A Nanobody on the Helical Face of a Pop8-like Protein

Target, a Ribonucleases P/MRP subunit Pop8-like domain-containing protein from Allomyces macrogynus (possibly one domain of it): MALAVTVNAANQGTYLNIKLSRPLELLELRQLIHAAATDSLGVLGGAINVDILKFRGDMAVLRIPSDHAQQLWAALSMVTSFQDTPIKIVATARDSLLLGLSAAEPIQV
Binder, a nanobody, as it stands at the start: DVQLVESGGGLVQPGGSLRLSCAASESISSIKLMAWYRQGPGEQRELVAVINTAGNTFYADSVKGRFTISRDNAKNMVYLLMSNLRPEDTAVYYCNRLSLGPWGQGTQVTVSS

Modelled complex:
């Protein structure tokens, strides 16, 4: 579905669906995202503003600033453990126009 | 920061293959994520592929199934095997750590009939 909606990755941020191989609590998901960003991009990477728009146990929707989206998408996709326990993350890009996500408020932590 | 020198680019016909090399001036064994980027004419530099120390990889959708990134920590080398090349793969290719250290000169890949 690439037709009129190729805009989502470039215009307002990149939206990722993530699926975790096991459920996490919201704070744990925030910690995992921070760790992946820091490990791959250094301390400045940890300062990237990642919005969690939806989260249910093992599934989440993230909004990432477009300037860092490819790098963070790669970093999240390559996570193999969290807190010394194996975990896998499947991350796929989403079209914000099809899901109404561009105006969504992030979940607070 | 590590110095990185890209090589192996050239002119190739559509459907062809090339193997790019990236030589590092010092050990890359501690660099968790090494990557290839590319920049086409008039475009911004984009991520192509990433590899971690364990050999796990990530590819941009535009190259998935056609490109293979690899690393040889003992030789301080990173490689990009490009197969089934298309005109849109024409770009200057750069290696770097994912977190972006200093850029090298890159290596030009031109896919043209």
């Amino acid at each position: 579905m690439a037709l009129a909606v190729t805009v989502n990755a470039a215009n307002q941020g990149t939206y990722l669906n993530i699926k975790l191989s096991r459920p996490l609590e919201l704070l744990e998901l925030r910690q995992l995202i921070h760790a992946a960003a820091t490990d791959s991009l250094g301390v400045l990477g940890g300062a990237i503003n990642v919005d969690i728009l939806k989260f249910r146990g093992d599934m989440a929707v993230l909004r990432i600033p477009s300037d860092h989206a490819q790098q963070l998408w790669a970093a999240l996709s390559m996570v193999t453990s969290f807190q010394d326990t194996p975990i896998k993350i499947v991350a796929t890009a989403r079209d914000s126009l099809l899901l109404g996500l561009s105006a969504a408020e992030p979940i607070q932590v | 920061d590590v110095q990185l020198v890209e090589s192996g680019g050239g002119l190739v016909q559509p459907g062809g293959s090339l193997r790019l090399s990236c030589a590092a001036s010092e050990s890359i064994s501690s660099i968790k994520l090494m990557a290839w980027y590319r920049q086409g004419p008039g475009e911004q530099r984009e991520l192509v592929a990433v590899i971690n120390t364990a050999g796990n990889t990530f590819y941009a959708d535009s190259v998935k199934g056609r490109f293979t990134i690899s690393r040889d920590n003992a030789k301080n080398m990173v490689y990009l095997l490009m197969s089934n090349l298309r005109p849109e793969d024409t770009a200057v290719y750069y290696c770097n750590r994912l977190s972006l250290g200093p850029w090298g000169q890159g290596t030009q890949v031109t896919v043209s009939s």

Binder residues are numbered sequentially along the chain shown, not by an antibody numbering scheme. All the structures and outcomes described here are computed predictions, and no experiment has tested them.

The starting nanobody is modelled against a mostly helical surface of the target. At one edge lie the target's Asp39, Ser40 and Leu41; across from them run Gln70, Gln71, Trp73, Ala74, Ser77 and Met78. The site is therefore mixed: an acidic residue and several polar ones border a nonpolar patch centered on Trp73, Ala74 and Met78.

Each of the binder's three loops takes a share. In CDR1, Lys32 forms a salt bridge with the target's Asp39, and Leu33 rests against Ser40 and Met78. In CDR2, Val50 and Asn52 both touch Met78, while Phe58 covers Trp73, Ala74, Ser77 and Met78. In CDR3, Leu98 contacts Gln71 and its backbone hydrogen-bonds there; Ser99 shares a backbone-to-backbone hydrogen bond with Ser40 and contacts Leu41. From the framework, Leu47 lies against Gln70 and adds a backbone hydrogen bond to it.

In each round, one or more mutations are made to the best design so far, the incumbent. A variant predicted to bind better becomes the new incumbent; otherwise its mutations are dropped.

Round 1 combines three CDR2 mutations, N56V, T57Y and F58N. The outcome of the trio for engagement of the target is a predicted improvement, and all three are carried forward. Asn56 made only slight contact with Met78 and Thr80, whereas Val56 sits firmly against Met78. Tyr57, like Thr57 before it, just grazes Met78. Asn58 gives up Phe58's contacts with Ala74 and Met78 but keeps Trp73 and Ser77, and hydrogen-bonds with Ser77. A nonpolar side chain facing Met78 and a polar one facing Ser77 plausibly suit their neighbors, though the round cannot divide the credit.

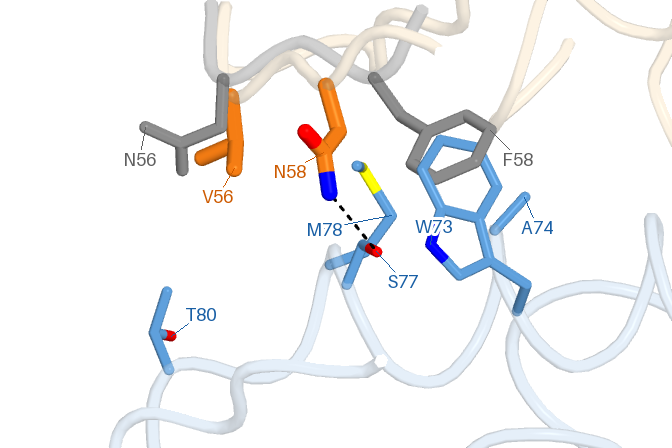
Round 1, F58N and N56V: the old side chains are gray, the new ones orange, and the target's Trp73, Ala74, Ser77, Met78 and Thr80 blue. Only one of the repeated predictions is pictured each time, with dashes for its possible hydrogen bonds; the text counts only contacts that most of the models share.

Round 2 joins L33W in CDR1 to N52Y and V56I in CDR2. The complex formed by the target and the binder bearing all three is likely much looser than with the incumbent, which stays. Leu33 had been contacting Ser40, Ala74 and Met78, and Asn52 and Val56 had both been touching Met78. The variant yields no reliable arrangement at the interface, so its new contacts cannot be read. Two of the changes add large aromatic rings, which may crowd the site, but the three are not separated.

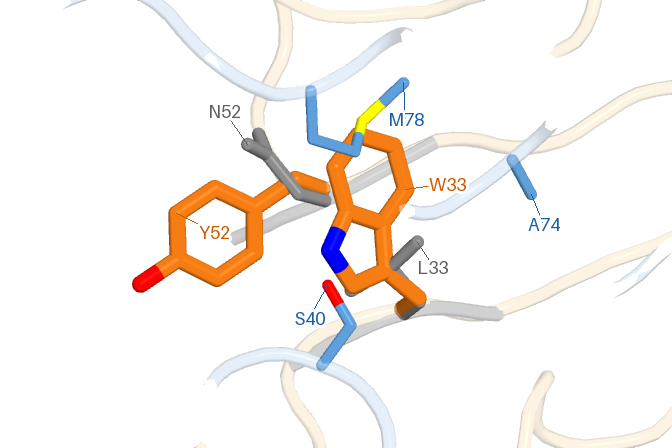
Round 2, L33W and N52Y laid onto the earlier design's pose, with the target's Ser40, Ala74 and Met78.

Round 3 makes one CDR2 mutation, V50A. What V50A does, basically, is reduce predicted binding, and by a large margin, so Val50 remains. In the incumbent, Val50 lies against the target's Trp73 and Ala74. Alanine is also nonpolar but smaller, and probably fills less of the space beside them. The model finds no dependable pose for the variant, so this remains an inference.

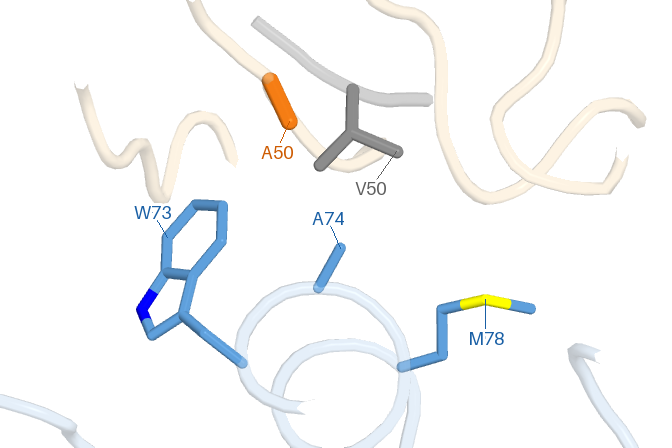
Round 3, V50A, beside the target's Trp73, Ala74 and Met78.

Round 4 tests N52L, also in CDR2. When N52L is introduced, the complex with the target is predicted to be far weaker, and Asn52 is kept. Asn52 touches Met78, a nonpolar residue that leucine might be expected to suit. Yet the variant has no trustworthy pose, and the known contacts do not explain the size of the loss.

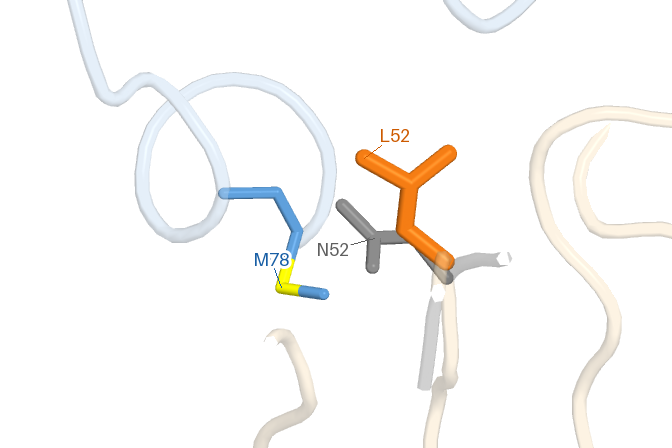
Round 4, N52L, near the target's Met78.

Round 5 tests V56Y, at a CDR2 position already changed once. Applied to the incumbent, V56Y is predicted to disfavor binding, and Val56 stays. Val56 rests on Met78; Tyr56 contacts Thr80 instead. The larger, partly polar side chain appears to trade a nonpolar contact in the helix for one with a polar residue in the neighboring loop, a plausible reason for the loss.

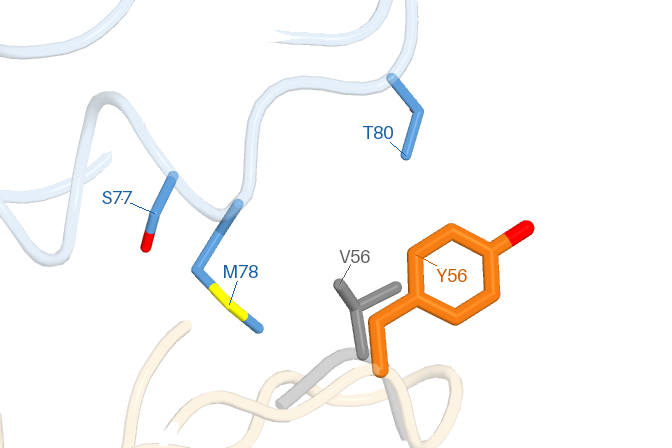
Round 5, V56Y, with the target's Ser77, Met78 and Thr80.

Round 6 turns to CDR1 with K32R. The K32R variant should bind the target less tightly than the incumbent, so Lys32 is retained. Both side chains are positively charged, and both are modelled in a salt bridge and close contact with the target's Asp39. The listed contacts are the same before and after, so they do not explain the preference. Charge alone, it seems, does not settle what works here.

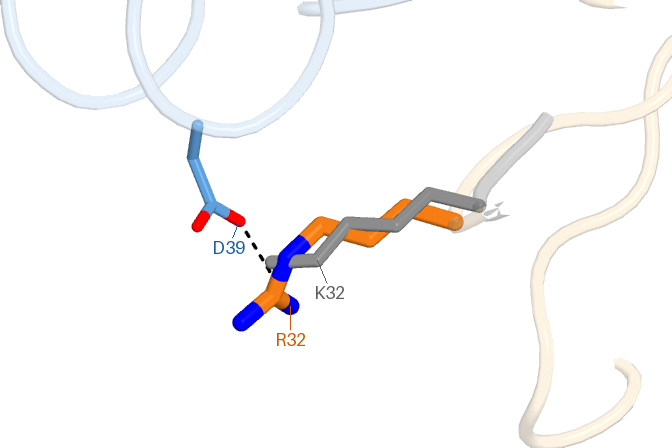
Round 6, K32R, facing the target's Asp39.

Round 7 returns to position 50 with V50Y. The predicted outcome of V50Y for engagement of the target is a large loss, and the incumbent is unchanged. Val50 contacts Trp73 and Ala74, and tyrosine brings a much larger ring to the same place. The likeliest reading is that it does not fit, though without a confident pose the clash cannot be seen directly. Taken with V50A, the result suggests that size matters in both directions.

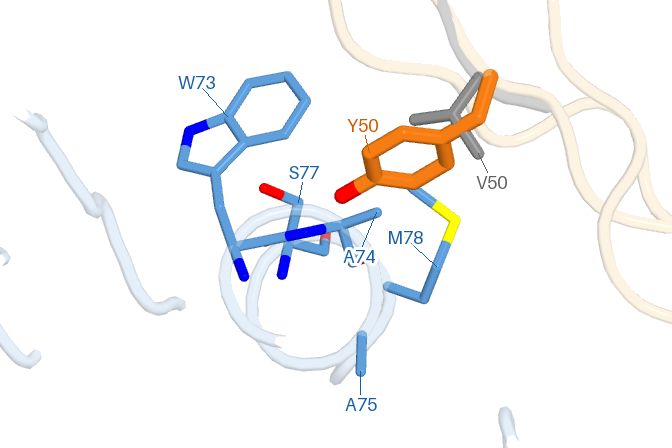
Round 7, V50Y laid onto the earlier design's pose, with the target's Trp73, Ala74, Ala75, Ser77 and Met78.

Round 8 makes N58F, restoring the starting residue at position 58 while Val56 and Tyr57 remain. The complex formed by the target and the binder bearing N58F is likely much looser than with the incumbent, and Asn58 stays. Asn58 contacts Trp73 and Ser77 and hydrogen-bonds with Ser77; phenylalanine's side chain cannot make that bond. No firm pose emerges for the variant. Because this mutation is made alone, it does show that asparagine is favored over phenylalanine here, at least alongside Val56 and Tyr57.

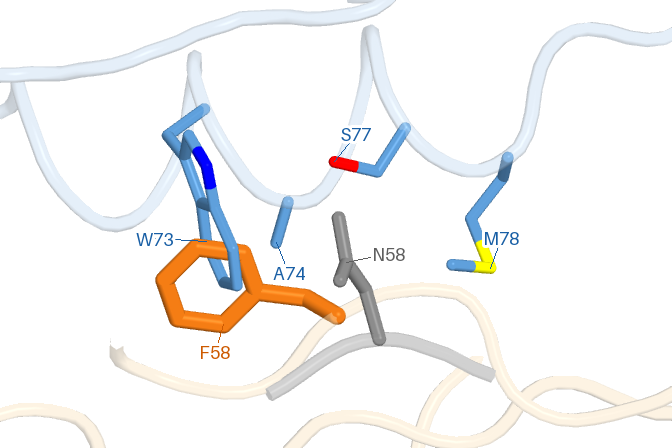
Round 8, N58F laid onto the earlier design's pose, with the target's Trp73, Ala74, Ser77 and Met78.

Round 9 tests Y57R in CDR2. What Y57R does, basically, is reduce predicted binding, so Tyr57 is kept. Neither side chain does more than brush Met78, and Val50 even gains a contact with Met78 in the variant. The contacts therefore do not account for the loss. One possibility is that a charged side chain is less at ease than an aromatic one beside a nonpolar methionine.

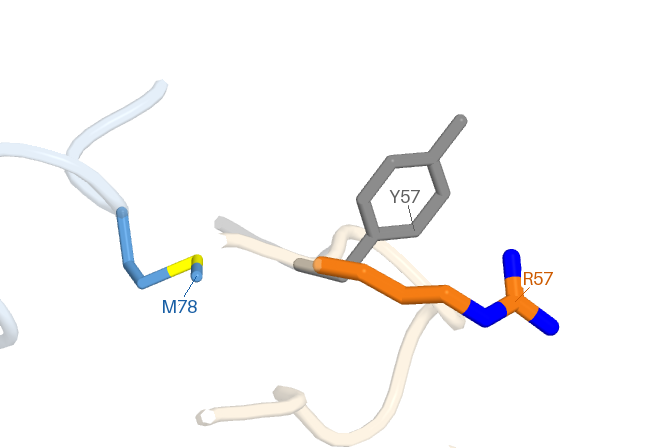
Round 9, Y57R, near the target's Met78.

Round 10 combines K32L in CDR1, V50I in CDR2 and S99L in CDR3. When the three are introduced, the complex with the target is predicted to be far weaker, and none is carried forward. The incumbent has Lys32 in its salt bridge with Asp39, Val50 against Trp73 and Ala74, and Ser99 lightly touching Leu41 and Gln71. Leucine has no charge with which to replace that salt bridge, which probably contributes. The variant's pose is uncertain, however, and the shares of the other two mutations are unknown.

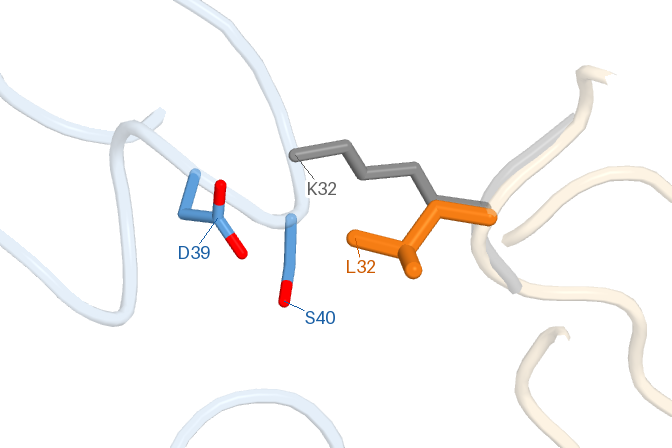
Round 10, K32L laid onto the earlier design's pose, with the target's Asp39 and Ser40.

Round 11 tests N58V. Applied to the incumbent, N58V is predicted to disfavor binding strongly, and Asn58 remains. Val58 still contacts Trp73 and picks up Met78, but loses Ser77 along with its hydrogen bond. The binder also shifts on the target, and Val50 comes away from Ala74. As with phenylalanine, a nonpolar side chain cannot replace the bond to Ser77, which is a likely part of the cost.

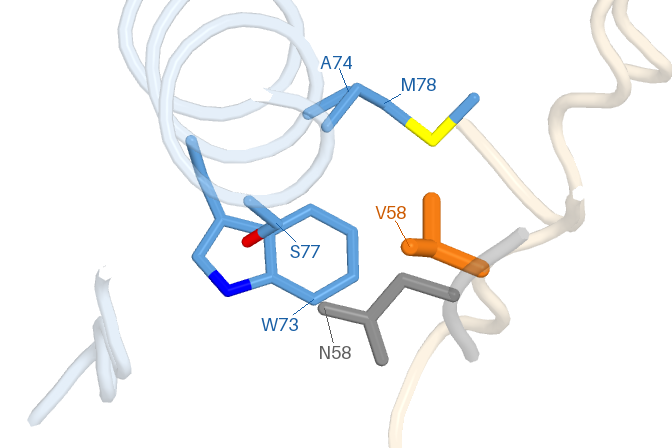
Round 11, N58V, with the target's Trp73, Ala74, Ser77 and Met78.

Round 12 moves to CDR3 with L98A. The L98A variant should bind the target more tightly than the incumbent, and Ala98 is carried forward. Leu98 contacted Leu41, Gln71 and Ala74; Ala98 gives up all three side-chain contacts but keeps the backbone hydrogen bond to Gln71. Elsewhere, the backbone of the framework's Arg45 gains a hydrogen bond to Gln70. Perhaps the smaller side chain lets the binder settle better, but the contacts alone do not prove it.

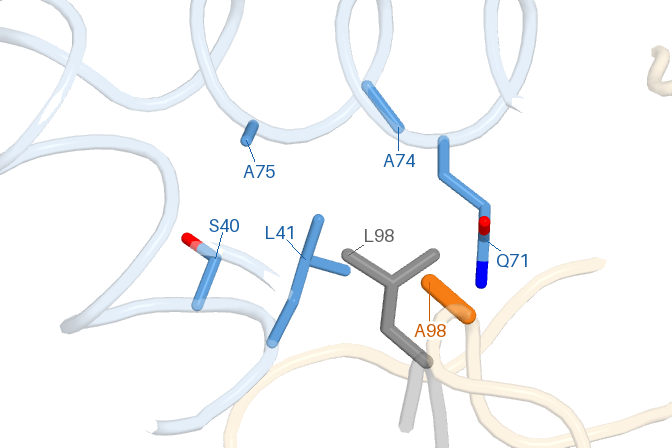
Round 12, L98A, with the target's Ser40, Leu41, Gln71, Ala74 and Ala75.

Round 13 combines K32T in CDR1, Y57W in CDR2 and S99Y in CDR3. The predicted outcome of this trio for engagement of the target is a large loss, and the incumbent stands. Lys32 had its salt bridge with Asp39 and a contact with Ser40, Tyr57 grazed Met78, and Ser99 lay against Leu41. Threonine is uncharged and cannot keep the salt bridge, a probable factor. With no clear pose, the effects of the two added aromatic side chains cannot be judged separately.

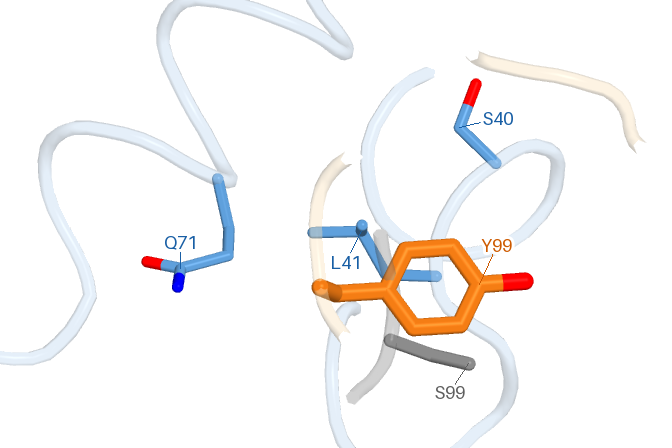
Round 13, S99Y, with the target's Ser40, Leu41 and Gln71.

Round 14 tests N52R. The complex formed by the target and the binder bearing N52R is likely much looser than with the incumbent, so Asn52 stays. Its partner is again Met78, and the variant's own placement is unresolved. Arginine is longer and charged, a doubtful match for methionine, but uncharged leucine also fares badly here. Charge cannot be the whole story; both replacements do lack asparagine's compact, neutral polarity.

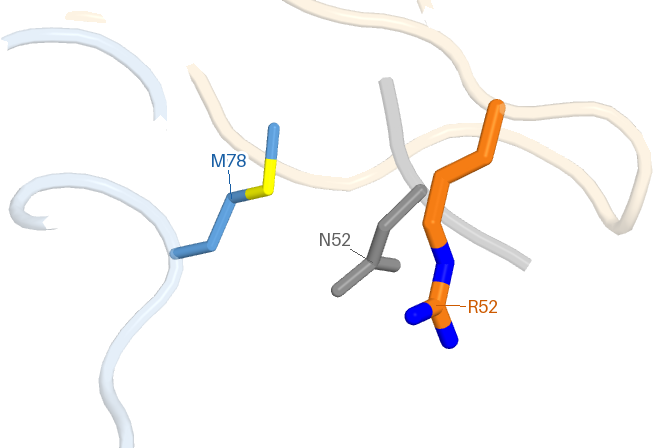
Round 14, N52R, near the target's Met78.

Round 15 combines K32Q and L33Y in CDR1 with N52M in CDR2. What the three do together, basically, is reduce predicted binding by a large margin, and all are dropped. They replace Lys32, with its salt bridge to Asp39; Leu33, which contacts Ala74 and Met78; and Asn52, which touches Met78. Glutamine is polar but uncharged, so the salt bridge cannot survive, and this may account for some of the loss. The pose is too uncertain to say more.

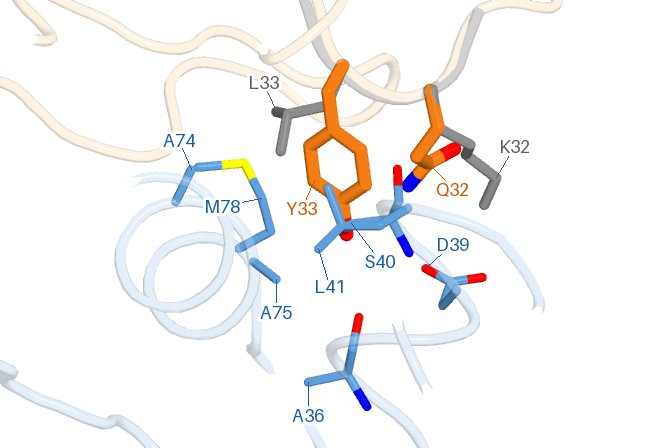
Round 15, L33Y and K32Q laid onto the earlier design's pose, with the target's Ala36, Asp39, Ser40, Leu41, Ala74, Ala75 and Met78.

Round 16 tests A98S, a small change in CDR3. When A98S is introduced, the complex with the target is predicted to be far weaker, and Ala98 remains. Ala98's one listed contact is its backbone hydrogen bond to Gln71, which a serine backbone could in principle also make. Serine adds only a hydroxyl group, and the model reaches no confident pose. The contacts leave this large effect unexplained.

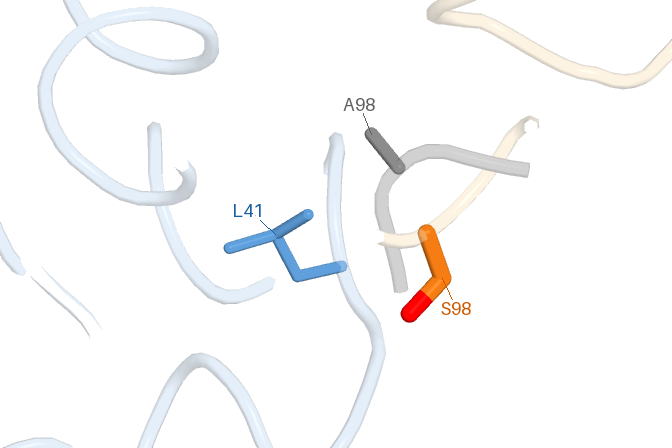
Round 16, A98S, near the target's Leu41.

Round 17 tests V56D. Applied to the incumbent, V56D is predicted to disfavor binding strongly, and Val56 stays. Val56's contact with Met78 shrinks to a slight touch in Asp56, and the whole binder shifts. A negatively charged side chain is a poor partner for nonpolar methionine, which probably explains much of the loss.

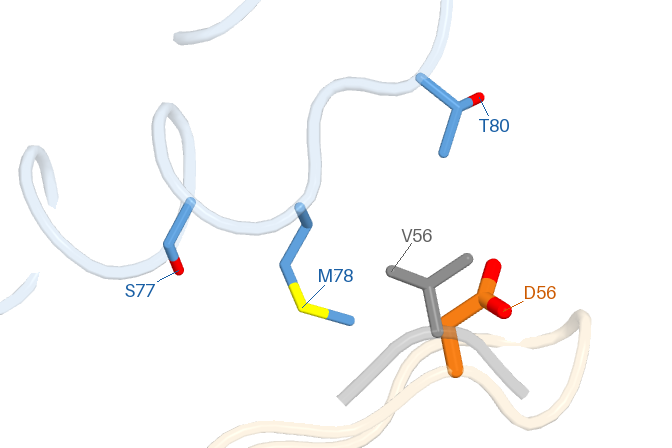
Round 17, V56D, with the target's Ser77, Met78 and Thr80.

Round 18 tests V50P. The V50P variant should bind the target more tightly than the incumbent, and Pro50 is carried forward. Val50 had been touching only Ala74; Pro50 contacts Trp73, Ala74 and Met78. Proline is nonpolar and close to valine in size, so it plausibly suits this patch without the shortfall of alanine or the bulk of tyrosine.

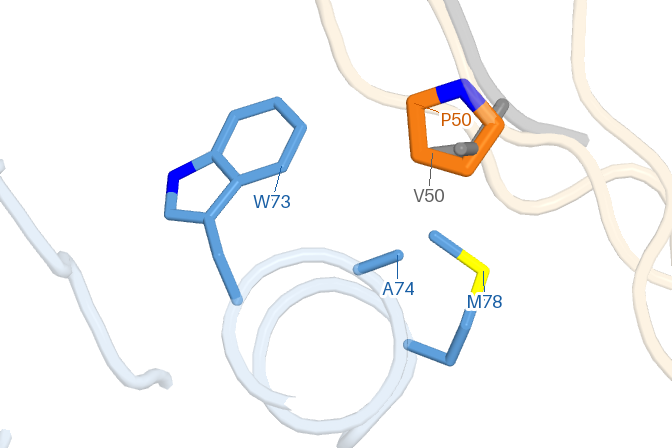
Round 18, V50P, with the target's Trp73, Ala74 and Met78.

The best design overall is this incumbent, which carries V50P, N56V, T57Y, F58N and L98A. It is predicted to bind far better than the starting nanobody, and its modelled interface is confident.

Final design: DVQLVESGGGLVQPGGSLRLSCAASESISSIKLMAWYRQGPGEQRELVAPINTAGVYNYADSVKGRFTISRDNAKNMVYLLMSNLRPEDTAVYYCNRASLGPWGQGTQVTVSS

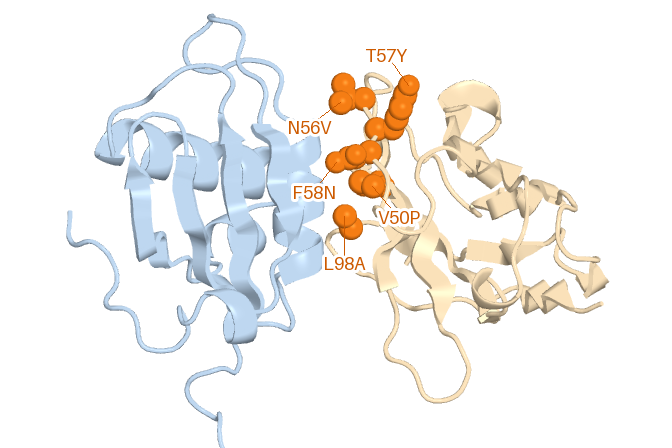
The whole final complex, with the target in pale blue, the binder in pale orange, and the side chains that differ from the start as orange spheres.

What does this target want from a binder? The predictions favor a positive charge at position 32, facing the target's Asp39, with lysine preferred to arginine; the uncharged replacements all fell in groups that did much worse. Around Trp73, Ala74 and Met78 they favor compact nonpolar side chains: proline at 50 and valine at 56. Alanine and tyrosine at 50, and tyrosine and aspartate at 56, are best avoided. Position 58 calls for asparagine, which can hydrogen-bond with Ser77 where phenylalanine and valine cannot.

Asparagine is also favored at 52, over both leucine and arginine, although the reason is unclear. At 57, tyrosine is preferred to arginine. At 98, alanine does better than either leucine or serine, so a small, nonpolar residue seems best, with the backbone bond to Gln71 left in place. Leu33 and Ser99 are safest kept, but with less certainty, because their replacements were tried only in company. Arg45 and Leu47 also reach Gln70 through their backbones, and neither was varied. The broader lesson is that more side-chain contact does not always mean a better prediction: trimming position 98 helped, while adding bulk often hurt.